Side-chain substitutions in a minibinder against a GRAM domain-containing protein

The target is a GRAM domain-containing protein from Bacillaceae.

Target sequence, possibly a single domain of the protein: MSLKERAIKEFKEKIDSDEEIRESILTYYEYESGFSGLVGVPNGNSVPIRGVLAYTEKSLLFYGEVFSKLPIVLHIPFNKIREIKTGKQILTIFKSTLTMVVVHNDQEIFSTRGNKEDFSRLKSFFENVNEEVFLAK

Starting minibinder: NPELDNKKLILDDKKYLLMDMKDLLAYKYSSRANSKSKKEVKDLEEAIAALEKHRDEVEAELEAYQAEVEAFEAEVNQ

This is the structural model for those sequences.
Amino acid sequence: MSLKERAIKEFKEKIDSDEEIRESILTYYEYESGFSGLVGVPNGNSVPIRGVLAYTEKSLLFYGEVFSKLPIVLHIPFNKIREIKTGKQILTIFKSTLTMVVVHNDQEIFSTRGNKEDFSRLKSFFENVNEEVFLAK
Amino acid sequence: NPELDNKKLILDDKKYLLMDMKDLLAYKYSSRANSKSKKEVKDLEEAIAALEKHRDEVEAELEAYQAEVEAFEAEVNQ
């Protein structure tokens, strides 16, 4: 079973029976680990986790697996999202990349590890989410 | 061929996993080399050893699955 298939199965267990997944994409989620202050790692101790980001008519969802062992699941209702914005992350001393940041009671950061085409898709995904959360209301 | 396409997706998942594990190991090697704390170095050495073992297992699984996909593709293309 692929990562995407496992993610969709998990999402369907968490959403209402009449709730529909409208779009899903592969992305990296910046998971905060117990390590901090390392050279070349901006803002301390994040670990990029490859996973599936999805939205429904009322929530944002993420499923990823830390080395195929520990699932990381986010389920963020739209009414808890305060802001969706572009951020910046340093990959190396001389290189940075754009991120997408979801602000709720914490910040959740998604990245494409410097891939511009993948970032365009990630940004477009969040433009559609932003319409569901803020503009359609 | 849908079965071949699905096998290639699973193969890609394994390739990304191995790449991500190698990146994390490189990060931990750097952390160990730069650490000034004996406790931190000991903790890192334990984490590195466990991650190296898991990386080797994933690499072996990837190699075996790659061979399986190649054999299946060859049969489909006959």

Every structure and every effect on binding described here comes from computation, not from experiment.

The first trial makes the substitution Ala26Lys in the binder's first helix, where the alanine has no steady contact with the target. Predicted affinity falls sharply, and the variant cannot be placed on the target with confidence. The contacts do not explain so large a loss, and the starting design remains the best design so far.

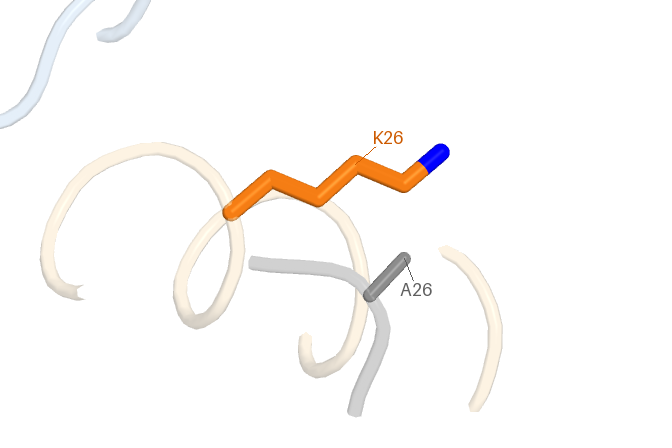
Ala26Lys laid onto the earlier design's pose, with the old side chain gray and the new one orange; target residues, blue in close-ups, are too distant to appear. Each close-up shows one of several predicted models, with close polar atoms joined by dashes; a bond that most other predictions lack is treated as absent in the text.

His54Leu, in the second helix, replaces a histidine that rests against the target's Phe67 and Lys69. Predicted affinity is about the same. The binder shifts, and the leucine keeps only the contact with Lys69, which suggests that the histidine ring adds little by touching Phe67. The substitution is not kept.

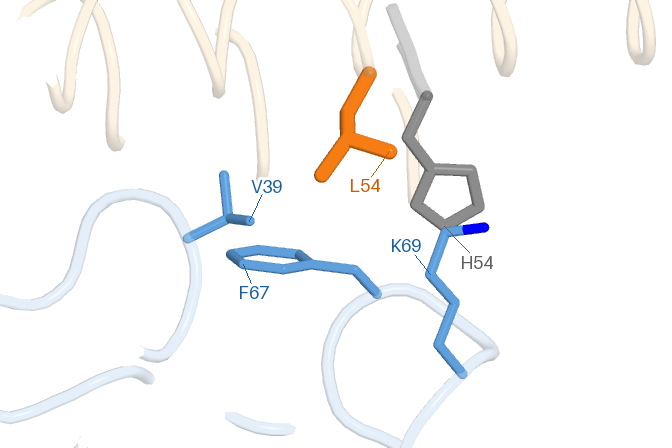
His54Leu with the target's Val39, Phe67 and Lys69.

Met21Ala shortens a first-helix side chain that also lies against the target's Phe67. This is predicted to weaken binding, and Met21 stays. No reliable pose emerges, but a likely reason is that a flexible methionine can cover part of the aromatic ring that a lone methyl group cannot reach.

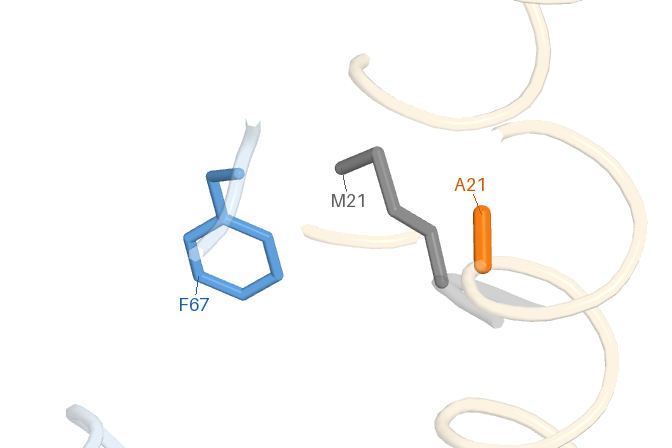
Met21Ala beside the target's Phe67.

One helical turn along, Leu24Tyr changes another binder residue in contact with the target's Phe67. The variant is expected to be a stronger binder and becomes the best design so far. The tyrosine still meets Phe67, while the binder's Leu17 gains contact with the target's Ser68 and its His54 stops packing against Phe67. A broad aromatic ring may fit this nonpolar patch better than leucine does, though the adjustments nearby could also contribute.

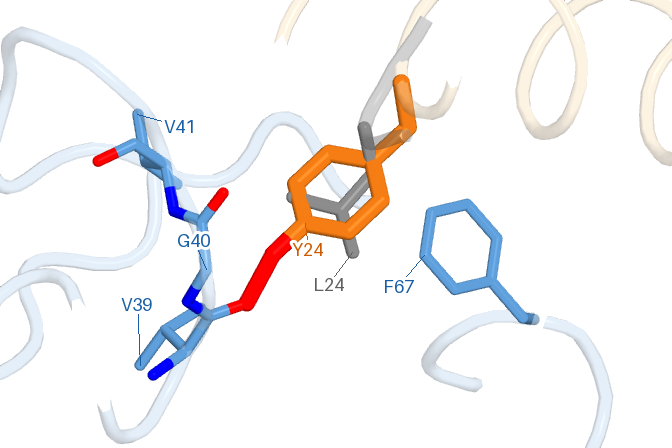
Leu24Tyr with the target's Val39, Gly40, Val41 and Phe67.

Asp13Ser alters a first-helix aspartate that touches the target's Leu3, hydrogen-bonds to its backbone and forms a salt bridge with the target's Arg50. The result is a far poorer predicted binder and is set aside. Its position on the target is uncertain. Serine is shorter and uncharged, so it probably cannot link the backbone and the arginine as a carboxylate does.

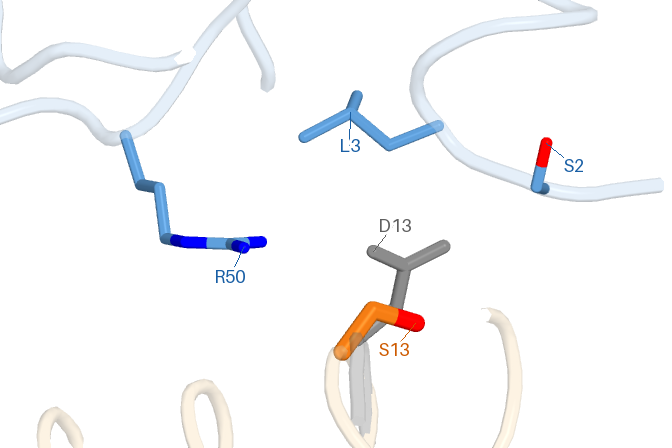
Asp13Ser laid onto the earlier design's pose, with the target's Ser2, Leu3 and Arg50.

Asp20Leu puts a nonpolar side chain midway along the first helix, where the aspartate lies against the target's Tyr28 and hydrogen-bonds to it. Predicted affinity is much lower, so Asp20 is retained. No dependable complex is modelled. Leucine branches much as aspartate does but cannot accept a hydrogen bond, and it would presumably leave the tyrosine hydroxyl without its partner.

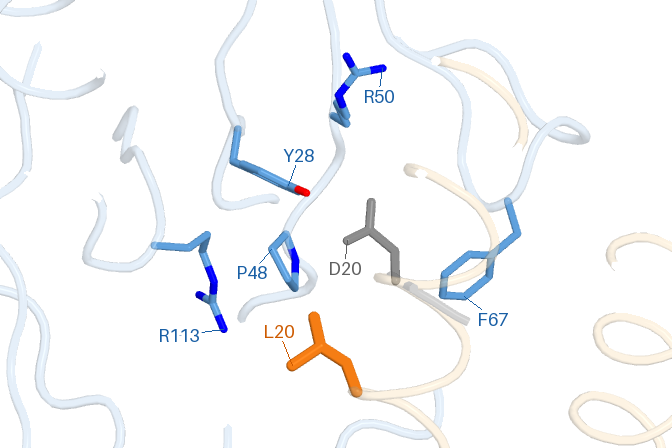
Asp20Leu laid onto the earlier design's pose, with target residues including Tyr28, Arg50 and Arg113.

His54Asn returns to the binder's histidine, which now hydrogen-bonds to the backbone of the target's Phe67 and leans on its Lys69. Predicted affinity hardly moves, and the histidine stays. Asparagine only grazes those two residues, and the binder's Leu17 loses the target's Ser68. With leucine and asparagine both tolerated, position 54 appears to carry little of the interaction.

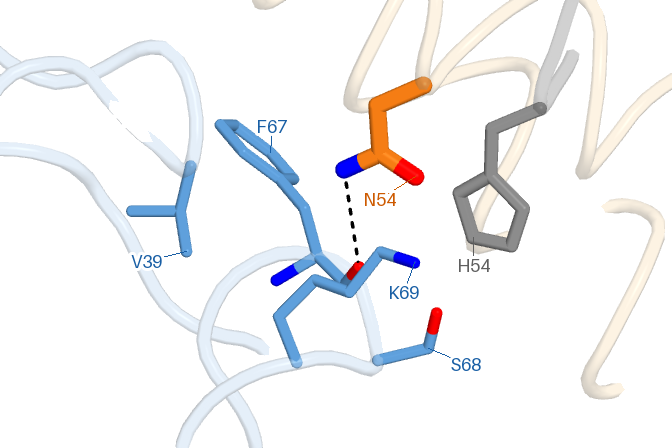
His54Asn with the target's Val39, Phe67, Ser68 and Lys69.

Asp13Asn exchanges a carboxylate for an amide at the binder position that links the target's Leu3 backbone and Arg50. The substitution is predicted to weaken binding greatly and is dropped. As with serine, no trustworthy pose results. Asparagine keeps nearly the same size and can still form hydrogen bonds, so the two variants together point to the negative charge as the feature that matters.

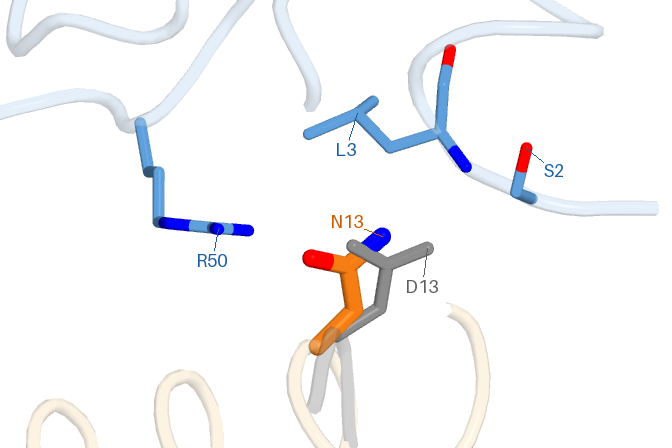
Asp13Asn laid onto the earlier design's pose, with the target's Ser2, Leu3 and Arg50.

Leu9Glu places an acid early in the first helix, where the leucine makes no lasting contact with the target. Predicted affinity rises, and Glu9 joins Tyr24 in the best design so far. The glutamate settles against the target's Ser2, and the binder's Asn6 gains a hydrogen bond to the target's Glu5. A polar side chain plausibly suits this polar stretch. The target's nearby Lys4 may favor the charge, although no salt bridge to it is modelled.

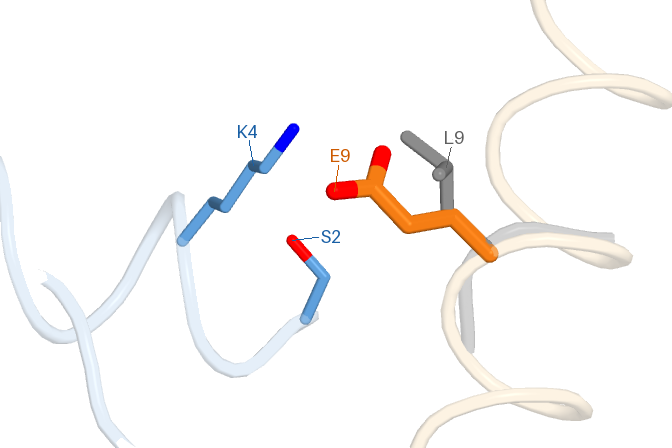
Leu9Glu with the target's Ser2 and Lys4.

At the other end of that helix, Ser31Lys lengthens a residue with no regular partner on the target. Predicted binding is essentially unchanged, and the serine is kept. The lysine merely brushes the target's Asn45 and probably remains mostly in solvent.

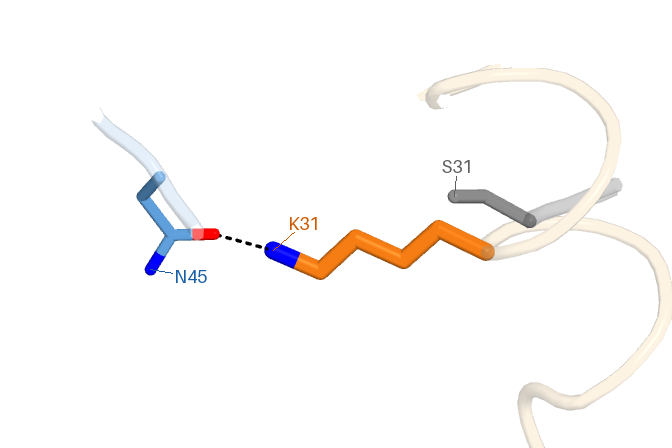
Ser31Lys beside the target's Asn45.

Glu46Lys reverses a charge on the second helix, at a position that does not steadily touch the target. The variant is expected to bind about as well and is not carried forward. The lysine finds no partner either, although the binder's His54 regains its packing against the target's Phe67. The charge seems too far from the target to matter.

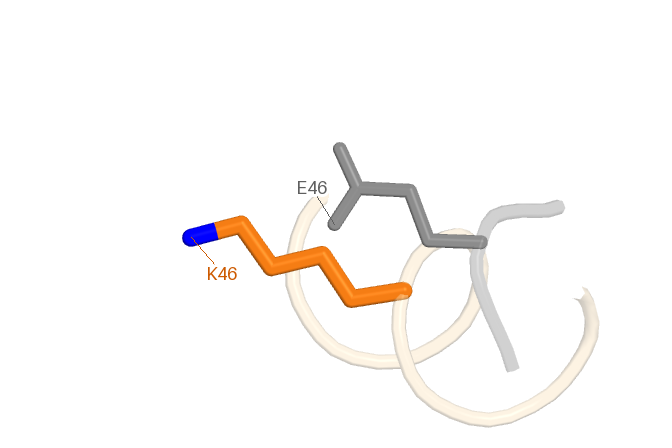
Glu46Lys, with no target residue near enough to be drawn.

Lys28Leu replaces a first-helix lysine that has no settled contact with the target. This is predicted to strengthen binding, and Leu28 is added to the best design so far. The leucine lies against the target's Pro42, whose ring offers a nonpolar surface. The pose also shifts: the binder's Met19 now touches the target's Arg113, its Asp20 forms a salt bridge with that arginine, and its Asp23 meets the target's Ile93. The gain may come from this wider fit as well as from the leucine's own contact.

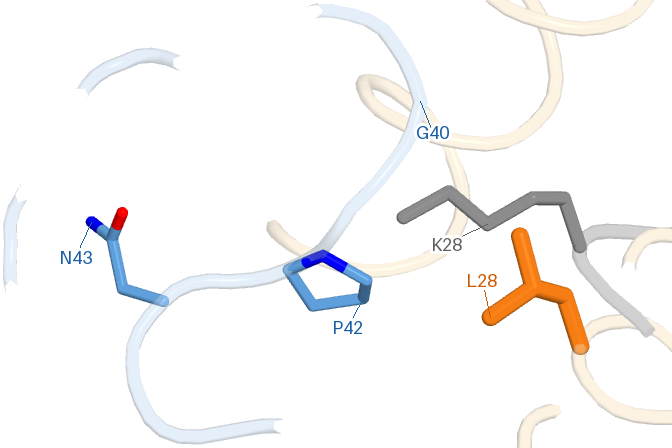
Lys28Leu with the target's Gly40, Pro42 and Asn43.

Tyr24Arg changes the binder's tyrosine, which by now sits against the target's Val41, Val47 and Phe67 and hydrogen-bonds to the backbone of its Ser46. Predicted affinity falls, and the tyrosine stays. Arginine preserves these contacts except the one with Val47, but the binder's Met19, Asp23 and Tyr27 lose their packing against the target's Arg113, Ile93 and Thr92, respectively. The hydrogen bond is apparently not enough, and a flexible, charged chain may fill this nonpolar site less well than a ring.

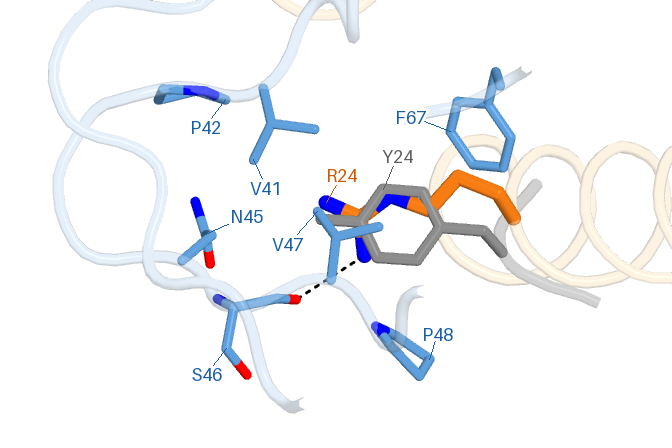
Tyr24Arg with target residues including Val41, Ser46, Val47 and Phe67.

Leu44Phe enlarges a second-helix residue that touches the target's Pro42. The variant is neither a clearly better nor a clearly poorer predicted binder, so the leucine remains. Phenylalanine holds on to Pro42 and also reaches the target's Asn45. There seems to be room here for a larger nonpolar group, but little reward for it.

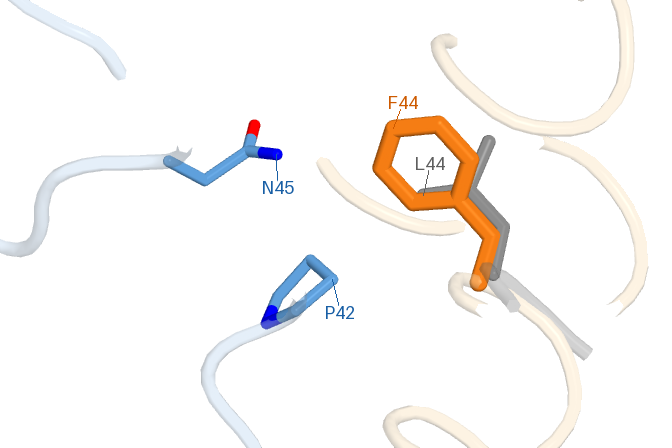
Leu44Phe with the target's Pro42 and Asn45.

A turn further on, Ala47Gln replaces a binder alanine lying against the target's Gly40 and Pro42. This variant is expected to be a weaker binder and is not kept. The glutamine scarcely meets Gly40, the binder's Tyr24 loses its hydrogen bond to the target's Ser46, and its Leu28 leaves Pro42. The helix probably passes so close to this target loop that a longer, polar side chain disturbs the neighboring contacts.

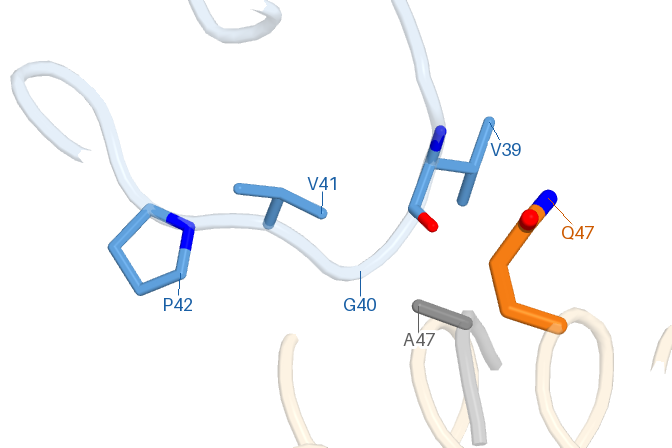
Ala47Gln with the target's Val39, Gly40, Val41 and Pro42.

Asp20Val revisits the binder aspartate that now pairs with the target's Arg113 as well as touching and hydrogen-bonding to the target's Tyr28. Predicted affinity falls steeply, and Asp20 is again retained. The variant has no well-defined placement. Valine can supply neither polar interaction, and since leucine fares similarly, loss of the polar group is a likelier cause than the shape of either replacement.

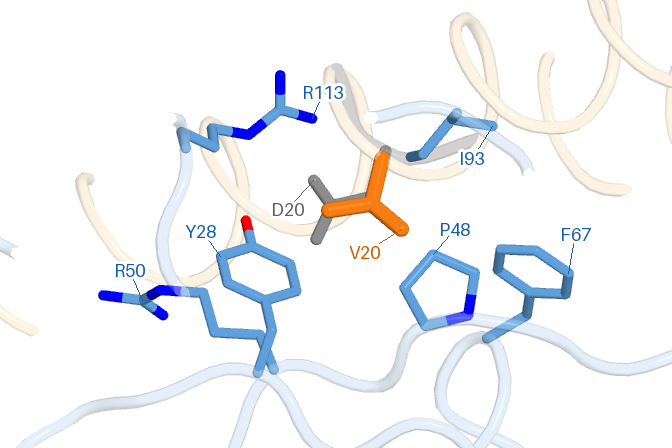
Asp20Val laid onto the earlier design's pose, with target residues including Tyr28, Arg50, Ile93 and Arg113.

Tyr24Gly removes the binder side chain that contacts the target's Val41, Ser46, Val47 and Phe67. Predicted affinity is lower, and the substitution is discarded. Glycine makes only glancing contact with the target's Phe35 and Phe67. The binder moves, bringing its Tyr27 and Leu28 onto Phe35 and its Tyr27 onto the target's Asn45, while the packing against the target's Arg113, Ile93 and Thr92 is lost as it is with arginine. This supports the idea that the tyrosine ring helps set the pose, and glycine may also make the helix less stable.

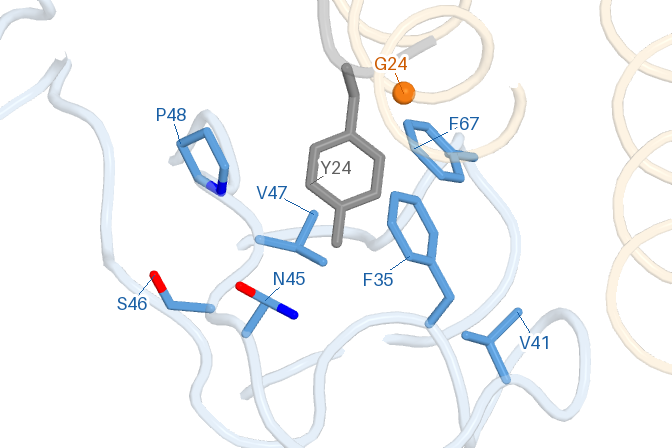
Tyr24Gly with target residues including Phe35, Val41, Ser46, Val47 and Phe67.

The best design overall is Leu9Glu/Leu24Tyr/Lys28Leu. Its predicted affinity is far higher than that of the starting design, and its interface is modelled with confidence.

Final sequence: NPELDNKKEILDDKKYLLMDMKDYLAYLYSSRANSKSKKEVKDLEEAIAALEKHRDEVEAELEAYQAEVEAFEAEVNQ

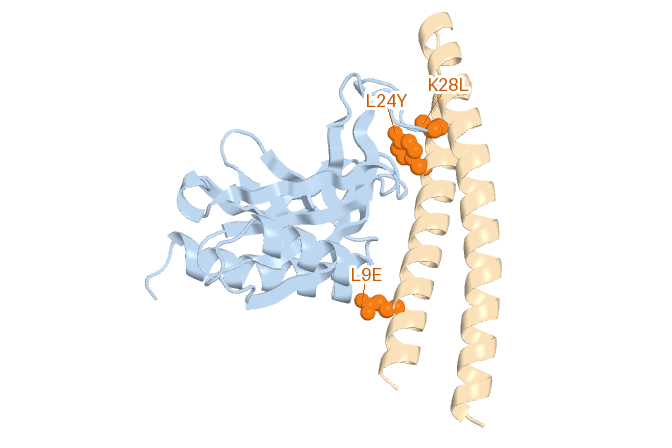
The whole final complex, with the target pale blue, the binder pale orange and the side chains that differ from the start as orange spheres.

Against this target, the predictions favor a binder whose first helix presents two aspartates. Asp13 engages the target's Leu3 backbone and Arg50, and even the closely matched neutral asparagine does not stand in for it. Asp20 engages the target's Tyr28 and Arg113, and both nonpolar replacements carry a large predicted cost. Near the target's Ser2, glutamate is preferred to leucine at binder position 9.

Beside these polar anchors, the predictions favor close nonpolar packing. The binder's Met21 covers the target's Phe67, and a tyrosine at position 24 spans the target's Val41, Val47 and Phe67 while hydrogen-bonding to its Ser46 backbone. Around the target's Pro42, the favored binder residues are leucine at 28, leucine or phenylalanine at 44, and a small alanine at 47. Binder positions 31, 46 and 54 tolerate the substitutions tried. The changes to avoid are neutralizing either aspartate, trimming Met21 to alanine, giving up the ring at 24, crowding position 47 with glutamine and, for reasons the contacts do not reveal, placing lysine at 26.